# Fitting an antibody to TRM112, swap by swap

A glutamate on a loop of TRM112, the multifunctional methyltransferase subunit, sat where both chains of an antibody Fv reached it: VH with a salt bridge, VL with a leucine. From this starting model, a script made swaps, each time in the best design so far, the incumbent. All structures and binding effects here were computed, not measured, and may be mistaken.

Target: MVRLITHNMLACHVKNCTKDNFPLVFSEVELVERPAPINPDFIKRFLPKLDWKALVDTARSLGDTSLPDTMPENWTDEEIQALHHVLFELHVEEGIMTCRGCGHAYPVANGIPNMLLAEHEVGR

Starting Fv: VH: QVQLVQSGAEVKKPGASVKVSCKASGYTFTGYFIHWVRQAPGQGLEWMGRIHPGSGYTKYAPRLQDRVTMTRDTSTSTVYMELSSLRSEDTAVYYCARLEFETDNIYWGQGTTVTVSS VL: DVVMTQSPLSLPVTLGQPASISCKSSQSFSSKYQLADLHWFQQRPGQSPRRLIYKGSERDSGVPDRFSGSGSGTDFTLKISRVEAEDVGVYYCMQNLKAPLTFGQGTRLEIK

The two are predicted to dock like this:
């Protein structure tokens, strides 16, 4: 159940991995589309929390080209529908998320990302 | 220094199984996939599958998925590839590799020759 | 499965001359971002494979700048601007767009 709203908040969390640690890069993805109820008010309030470039780049890497390069200032119903689809209806069931900085791999199986680290990799 | 050291050459009869080991050192074993790639004499490279040592998750090439099993032992930082019901066509050099596609860090084992003959 | 088809399969080249190896996929890499899923390997006689190019155009550590990768859609190219004696070997393209990962058949480069 990895959705792009969740992915947009995930970074590599290996100790001392601070350059190019976001976004994680998908590869070998099995993507499933699942309908979800739209909540336009939630979507509009969530906009400030999104890294827009990461979202658009990731969506395009998964084959969805519906989002514009820059975040709209005045949203049409069609634009809200596209964002809803990208954030909530694209599900990565299988695949790999890889850190661009250190190469650390975070597999996704059965929709569940494995974000666990070895003890010495944990920060602090 | 990253190293992948494989077990020695094997000679097997058709119908047997072979288990090749790949011991990793010099990096966090659990954080990176180990791939297995084989090469029959005079032939190209064939991807067999991969394992994520931290989770144990595997993905196998469909041509081999009924005969190949990949496992790991995190206490010894070792990955294993087992191929069952061997045929003469399985005669090849078997490589383990840490293949990573976002950075310039990639490492190969030295290869293990498996010969299947009657 | 994504099938990767290389041409030529045999490539004799005079020292100092350029060489070009083509790789064609059975499925389209439909955006500029998808070059990231195409990689090139070199295998010298008697050795393990070595990656030359990852993410379509990034040279791996220690790879000379005479090697370059390019392409889009279904058509990808590895170029060697000036072939040297140590370049003898077999060259493979490989994709990780989809599992299973698949290699091209290989291109044997020889000095004539």
């Amino acid at each position: 159940m990895v959705r792009l709203i969740t992915h947009n908040m995930l970074a590599c969390h290996v100790k001392n991995c601070t350059k190019d640690n976001f976004p994680l890069v998908f590869s070998e993805v099995e993507l499933v589309e699942r309908p979800a109820p739209i909540n336009p008010d939630f979507i509009k309030r969530f906009l400030p929390k999104l890294d827009w470039k990461a979202l658009v780049d990731t969506a395009r890497s998964l084959g969805d080209t519906s989002l514009p390069d820059t975040m709209p200032e005045n949203w049409t119903d069609e634009e809200i529908q596209a964002l809803h689809h990208v954030l909530f209806e694209l599900h990565v069931e299988e695949g790999i998320m890889t850190c661009r900085g250190c190469g650390h791999a975070y597999p996704v199986a059965n929709g569940i990302p494995n974000m666990l680290l070895a003890e010495h990799e944990v920060g602090r | 220094q990253v190293q992948l050291v494989q077990s020695g050459a094997e000679v097997k009869k058709p119908g047997a199984s072979v288990k090749v080991s790949c011991k990793a050192s010099g990096y966090t074993f659990t954080g990176y996939f180990i791939h297995w790639v084989r090469q029959a004499p005079g032939q190209g490279l064939e991807w067999m599958g991969r394992i994520h040592p931290g989770s144990g998750y595997t993905k196998y090439a469909p041509r081999l998925q009924d005969r190949v099993t990949m496992t790991r032992d995190t206490s010894t930082s070792t990955v294993y590839m087992e191929l069952s019901s061997l045929r003469s066509e399985d005669t090849a050099v078997y490589y383990c590799a840490r293949l990573e596609f976002e950075t310039d860090n990639i490492y190969w084992g030295q290869g293990t020759t498996v010969t299947v003959s009657s | 499965d994504v099938v990767m088809t290389q041409s030529p399969l045999s490539l004799p080249v005079t020292l100092g001359q350029p060489a070009s190896i083509s790789c064609k996929s059975s499925q389209s890499f439909s955006s500029k971002y998808q070059l990231a899923d195409l990689h090139w390997f070199q295998q010298r006689p008697g050795q393990s494979p070595r990656r030359l190019i990852y993410k379509g155009s990034e040279r791996d550590s220690g790879v000379p700048d005479r090697f370059s990768g390019s392409g889009s859609g279904t058509d990808f190219t590895l170029k060697i601007s000036r072939v040297e004696a140590e370049d003898v070997g077999v060259y493979y393209c490989m994709q990780n767009l989809k599992a299973p990962l698949t290699f091209g058949q290989g291109t044997r480069l020889e000095i004539k």

Numbering is sequential along each chain rather than by an antibody scheme. Binder residues carry VH or VL, while unprefixed ones, like that glutamate, E28, belong to the target.

## VH against the target's strands

The first mutant combined VH F33V/VL A99S. The ring of VH F33, in CDR-H1, rested on I96 and A105, while VL A99, in CDR-L3, grazed E28. Compared with the starting design, the mutant showed a gain in predicted affinity and became the incumbent.

Both new residues only brushed those same partners, but VH T30 now met A118 and hydrogen-bonded to H120 and E121, as VH T28 let go of H120. Removing the ring may have let the loop settle differently, though neither swap was tested alone.

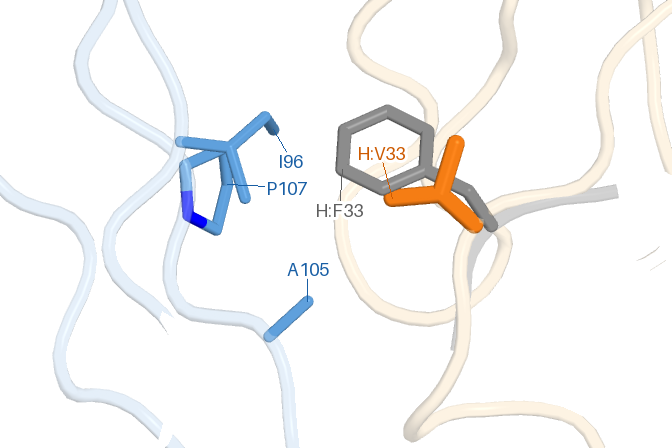
VH F33V, with the old side chain gray, the new one orange, and target residues I96, A105 and P107 blue. These views use one predicted model apiece and draw its polar contacts as dashes; the text follows the consensus of the predictions, so the two can differ.

VH T28K/V33M replaced a threonine lying against E121 and the new valine near I96 and A105. With these swaps, the complex was predicted to form far less readily. The lysine hardly reached E121, and the methionine pressed against I96, A105 and P107. VH T30 lost its A118 contact and H120 bond, and VH G31 its bond to E121, so added bulk may have displaced CDR-H1.

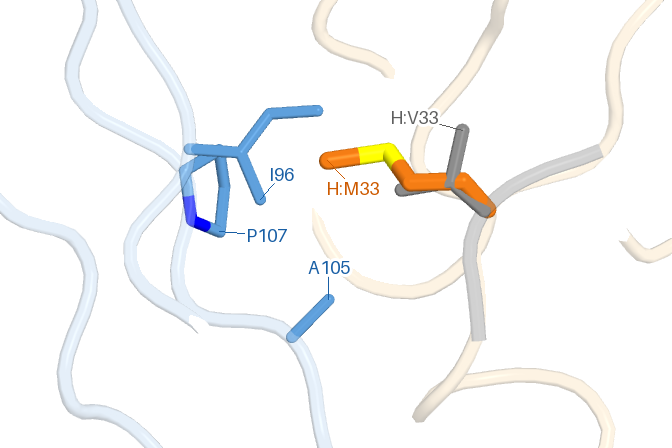
VH V33M beside I96, A105 and P107.

VH E100T/VL L35Q changed a CDR-H3 glutamate resting on G103 and a CDR-L1 leucine with no lasting target contact. Carrying both, the binder improved in modelled binding and took over as incumbent. The threonine only skimmed T98 and G103, and the glutamine found no partner. The contacts don't explain the gain, though shedding a partly buried charge might.

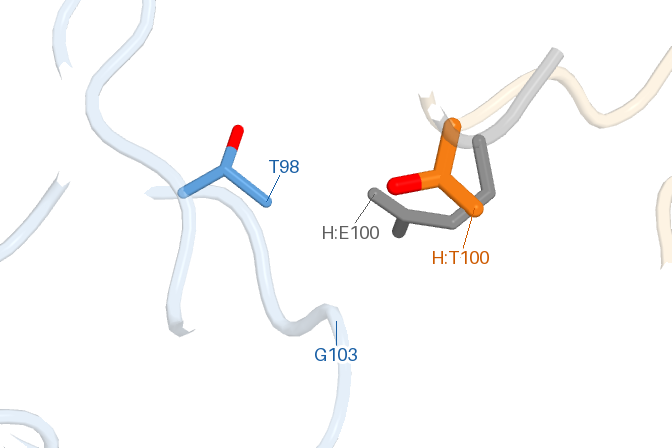
VH E100T near T98 and G103.

## The flanking loops, CDR-L1 and CDR-H1

In VL S31I/S99T, the first serine had hydrogen-bonded to the R60 backbone and the second had grazed E28. Predicted affinity was about level with the incumbent's, and the swaps were dropped. The isoleucine gave up that bond and just brushed S61, while the threonine leaned on E28 and VL N96 gained a bond to it. Gains and losses may have cancelled.

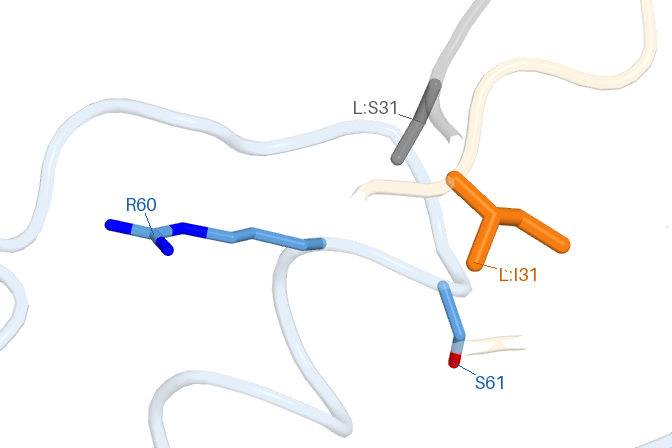
VL S31I next to R60 and S61.

VH T30K/VL L101K put lysines in place of the threonine bonded to H120 and E121 and the leucine against E28. The complex was expected to form much less readily. The Fv adopted a different pose, with VH K30 on G103 and VL K101 lacking a steady partner. Long, charged side chains may have fitted poorly despite the nearby glutamates.

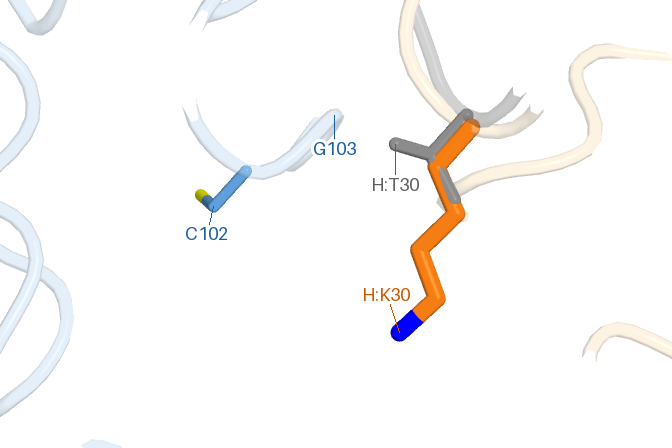
VH T30K near C102 and G103, with the old binder overlaid on the new pose.

VL K32S/D37H altered two CDR-L1 residues, neither in regular contact with the target. This binder was improved in predicted binding and became the incumbent. VL S32 stayed free, but VL H37 hydrogen-bonded to the F26 backbone and lay against S27. That foothold on a strand plausibly outweighed losses elsewhere, including the bond from VL S31 to R60.

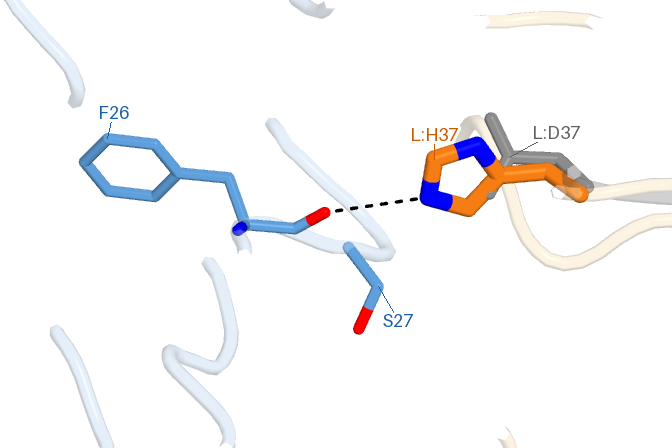
VL D37H alongside F26 and S27.

## CDR-H2 and its surroundings

VH G31H/H52Y changed two residues bonded to the A105 backbone. The glycine also bonded to E121, and the histidine lay against P107. The mutant showed a large loss of computed affinity.

VH H31 kept the A105 bond and reached V14 and H104, but VH Y52 retained only P107, and VH T30 lost its H120 bond. Tyrosine probably could not put a polar group where histidine's ring nitrogen had been, and replacing glycine may have crowded CDR-H1.

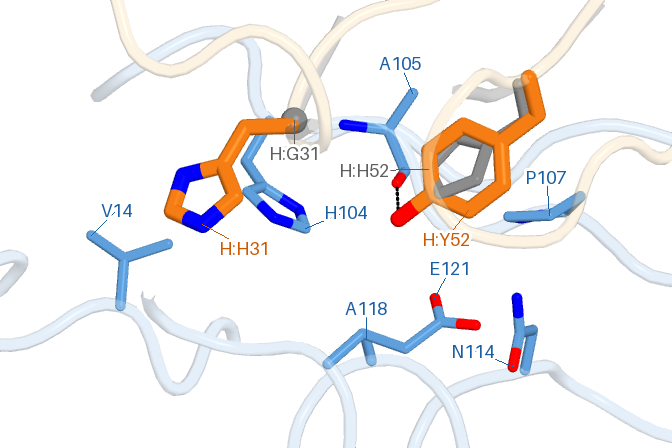
VH G31H/H52Y among V14, H104, A105, P107 and E121.

VH S55F/VL Q34W replaced a serine at the fringe of P107 and N114 and a glutamine bonded to the S61 backbone. The modelled complex formed less readily. The phenylalanine covered P107, N114 and L116, but the tryptophan made no stable contact, and VH T30 lost both hydrogen bonds. Extra nonpolar contact apparently did not repay the polar losses.

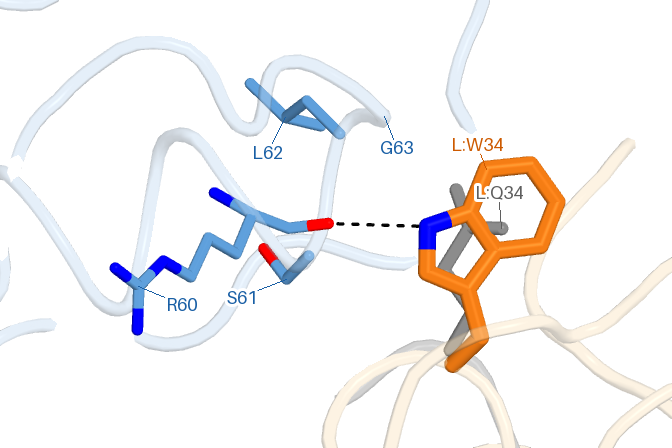
VL Q34W with R60, S61, L62 and G63.

VH H52R/S55G revisited the histidine on A105 and P107 and the serine near N114. Relative to the incumbent, predicted binding was severely impaired. Arginine kept the histidine's contacts and added a bond to H104, while glycine lost touch with the target and VH T30 lost its H120 bond. These contacts hardly explain so large a drop; confining a flexible, charged side chain may have been costly.

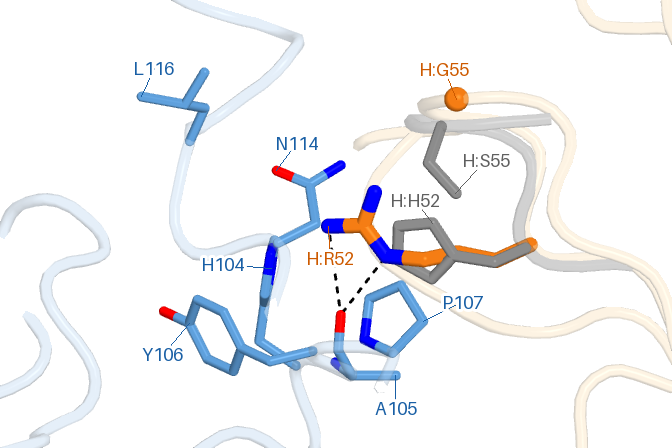
VH H52R/S55G beside H104, A105, P107 and N114.

## VL between E28 and the helix

VL H37Y/S99P exchanged the histidine on F26 and S27 and the serine that by now rested on E28. Predicted affinity showed essentially no change, so the incumbent stayed. Tyrosine preserved the F26 backbone bond and reached S61, while proline touched E28 and E30. The tyrosine seemed an adequate stand-in for histidine. Meanwhile, the H120 bond passed from VH T30 to VH T28.

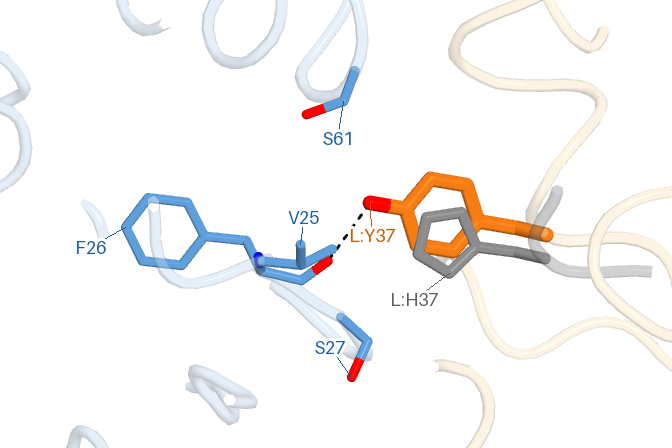
VL H37Y with V25, F26, S27 and S61.

VL H37D/L101H returned the F26-bonded histidine to aspartate and replaced the leucine on E28. The complex was predicted to form far less readily. VL H101 gained a hydrogen bond to E28, but VL D37 lost hold of the strand and VH T30 lost both bonds. A charged aspartate cannot donate a hydrogen bond as histidine and tyrosine can, which may have contributed.

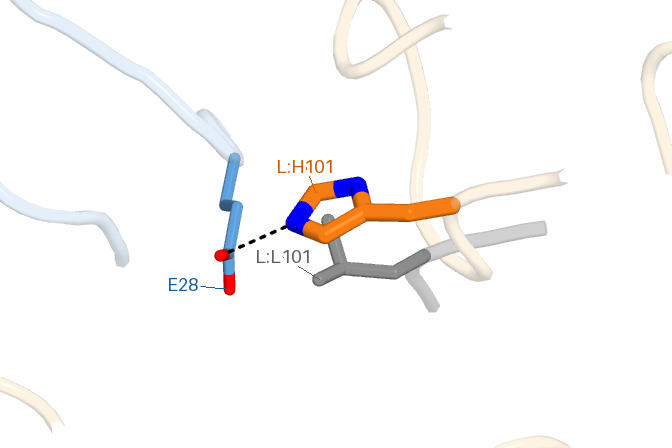
VL L101H next to E28.

VH Y32F/VL Y33L swapped two tyrosines, the first bonded to the C102 backbone, the second bonded to D57 and lying along R60 and S61. The binder was roughly unchanged in modelled binding and was not kept. Both hydrogen bonds vanished, but phenylalanine still touched G103, and leucine D57 and S61. The hydroxyls probably added little.

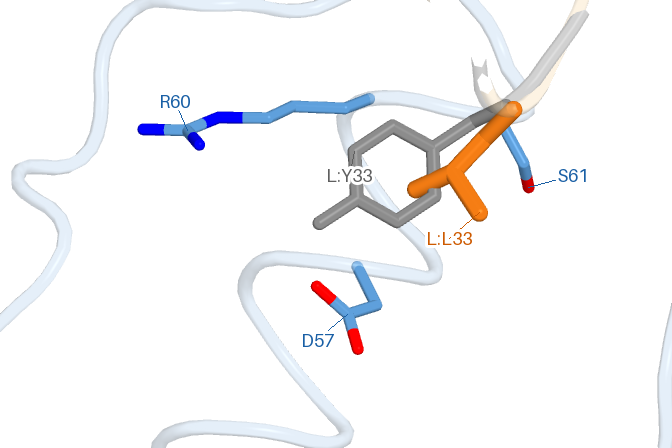
VL Y33L against D57, R60 and S61.

VL H37R/S99A again changed the histidine on F26 and the serine on E28. Computed affinity fell far below the incumbent's. In a different pose, arginine bonded to the L62 backbone and the alanine's backbone to E30. Arginine can donate hydrogen bonds, but perhaps lacked the shape that let the two rings sit against S27.

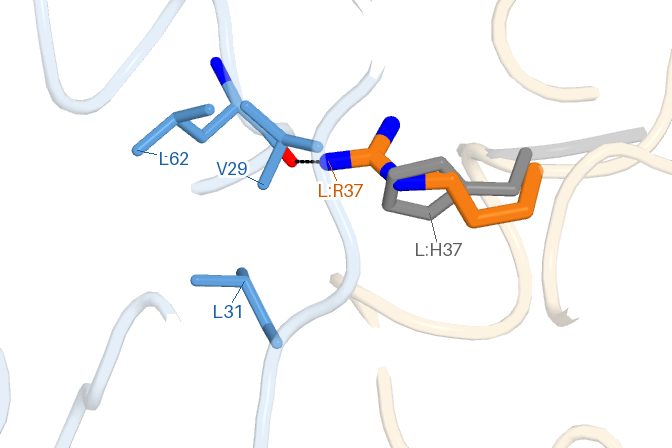
VL H37R near V29, L31 and L62, with the old binder superimposed on the new pose.

## CDR-H1 beside H104 and A105

VH G31F/H35Y replaced the glycine bonded to A105 and E121 and a histidine that scarcely reached E28. The complex was expected to form less readily. Phenylalanine kept the A105 bond and touched V14, H104 and E121, while tyrosine bonded to E28. However, VH T30 lost its A118 contact and H120 bond, and VH R50 its packing against E28, suggesting that the larger residues displaced their neighbours.

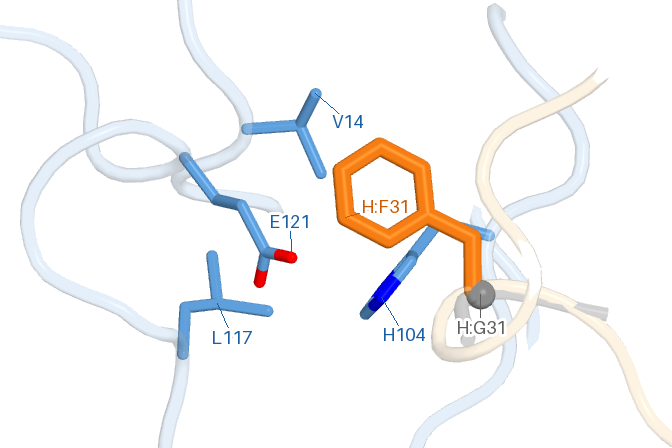
VH G31F among V14, H104, L117 and E121.

VH G31E/VL L97R changed the same glycine and a leucine whose backbone paired with those of E28 and V29. Carrying these swaps, the binder was greatly impaired in predicted binding. Both positions kept their backbone pairings, and the glutamate touched H104, but VH T30 again loosened and VH K59 lost its salt bridge to E30. An acid close to E121 may also have been unfavorable.

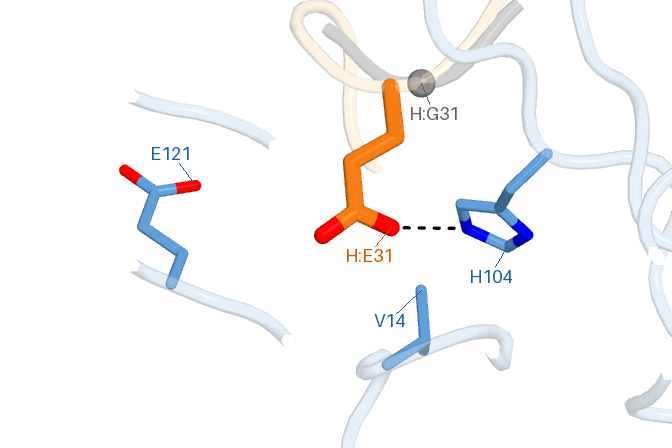
VH G31E with V14, H104 and E121.

## What TRM112 asks of a binder

The best design carried VH F33V/E100T and VL K32S/L35Q/D37H/A99S, and was predicted to bind far better than the start.

Final Fv: VH: QVQLVQSGAEVKKPGASVKVSCKASGYTFTGYVIHWVRQAPGQGLEWMGRIHPGSGYTKYAPRLQDRVTMTRDTSTSTVYMELSSLRSEDTAVYYCARLTFETDNIYWGQGTTVTVSS VL: DVVMTQSPLSLPVTLGQPASISCKSSQSFSSSYQQAHLHWFQQRPGQSPRRLIYKGSERDSGVPDRFSGSGSGTDFTLKISRVEAEDVGVYYCMQNLKSPLTFGQGTRLEIK

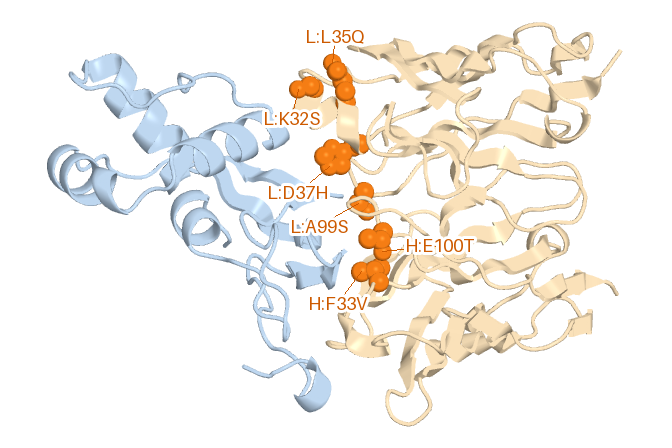
The whole final complex, with the target pale blue, the binder pale orange and side chains that differ from the start as orange spheres.

The predictions favor a binder that hydrogen-bonds to the target's exposed backbone. That means glycine at VH 31 and histidine at VH 52 for A105, a hydrogen-bonding ring (histidine or tyrosine) at VL 37 for F26, and the backbone of VL 96 and 97 along E28 and V29. Around these, they favor keeping threonine at VH 30 for H120 and E121, glutamine at VL 34 for S61, leucine at VL 101 against E28, and the salt bridges from VH R50 and VH K59 to E28 and E30.

Compact side chains seem to suit VH 33 and VH 100, while the hydroxyls at VH 32 and VL 33 look dispensable. The predictions argue against bulk or charge at VH 30 and 31, arginine or tyrosine at VH 52, and aspartate or arginine at VL 37. Because swaps came in pairs, each preference is an inference, but repeatedly a larger side chain made new contacts while its neighbours lost theirs.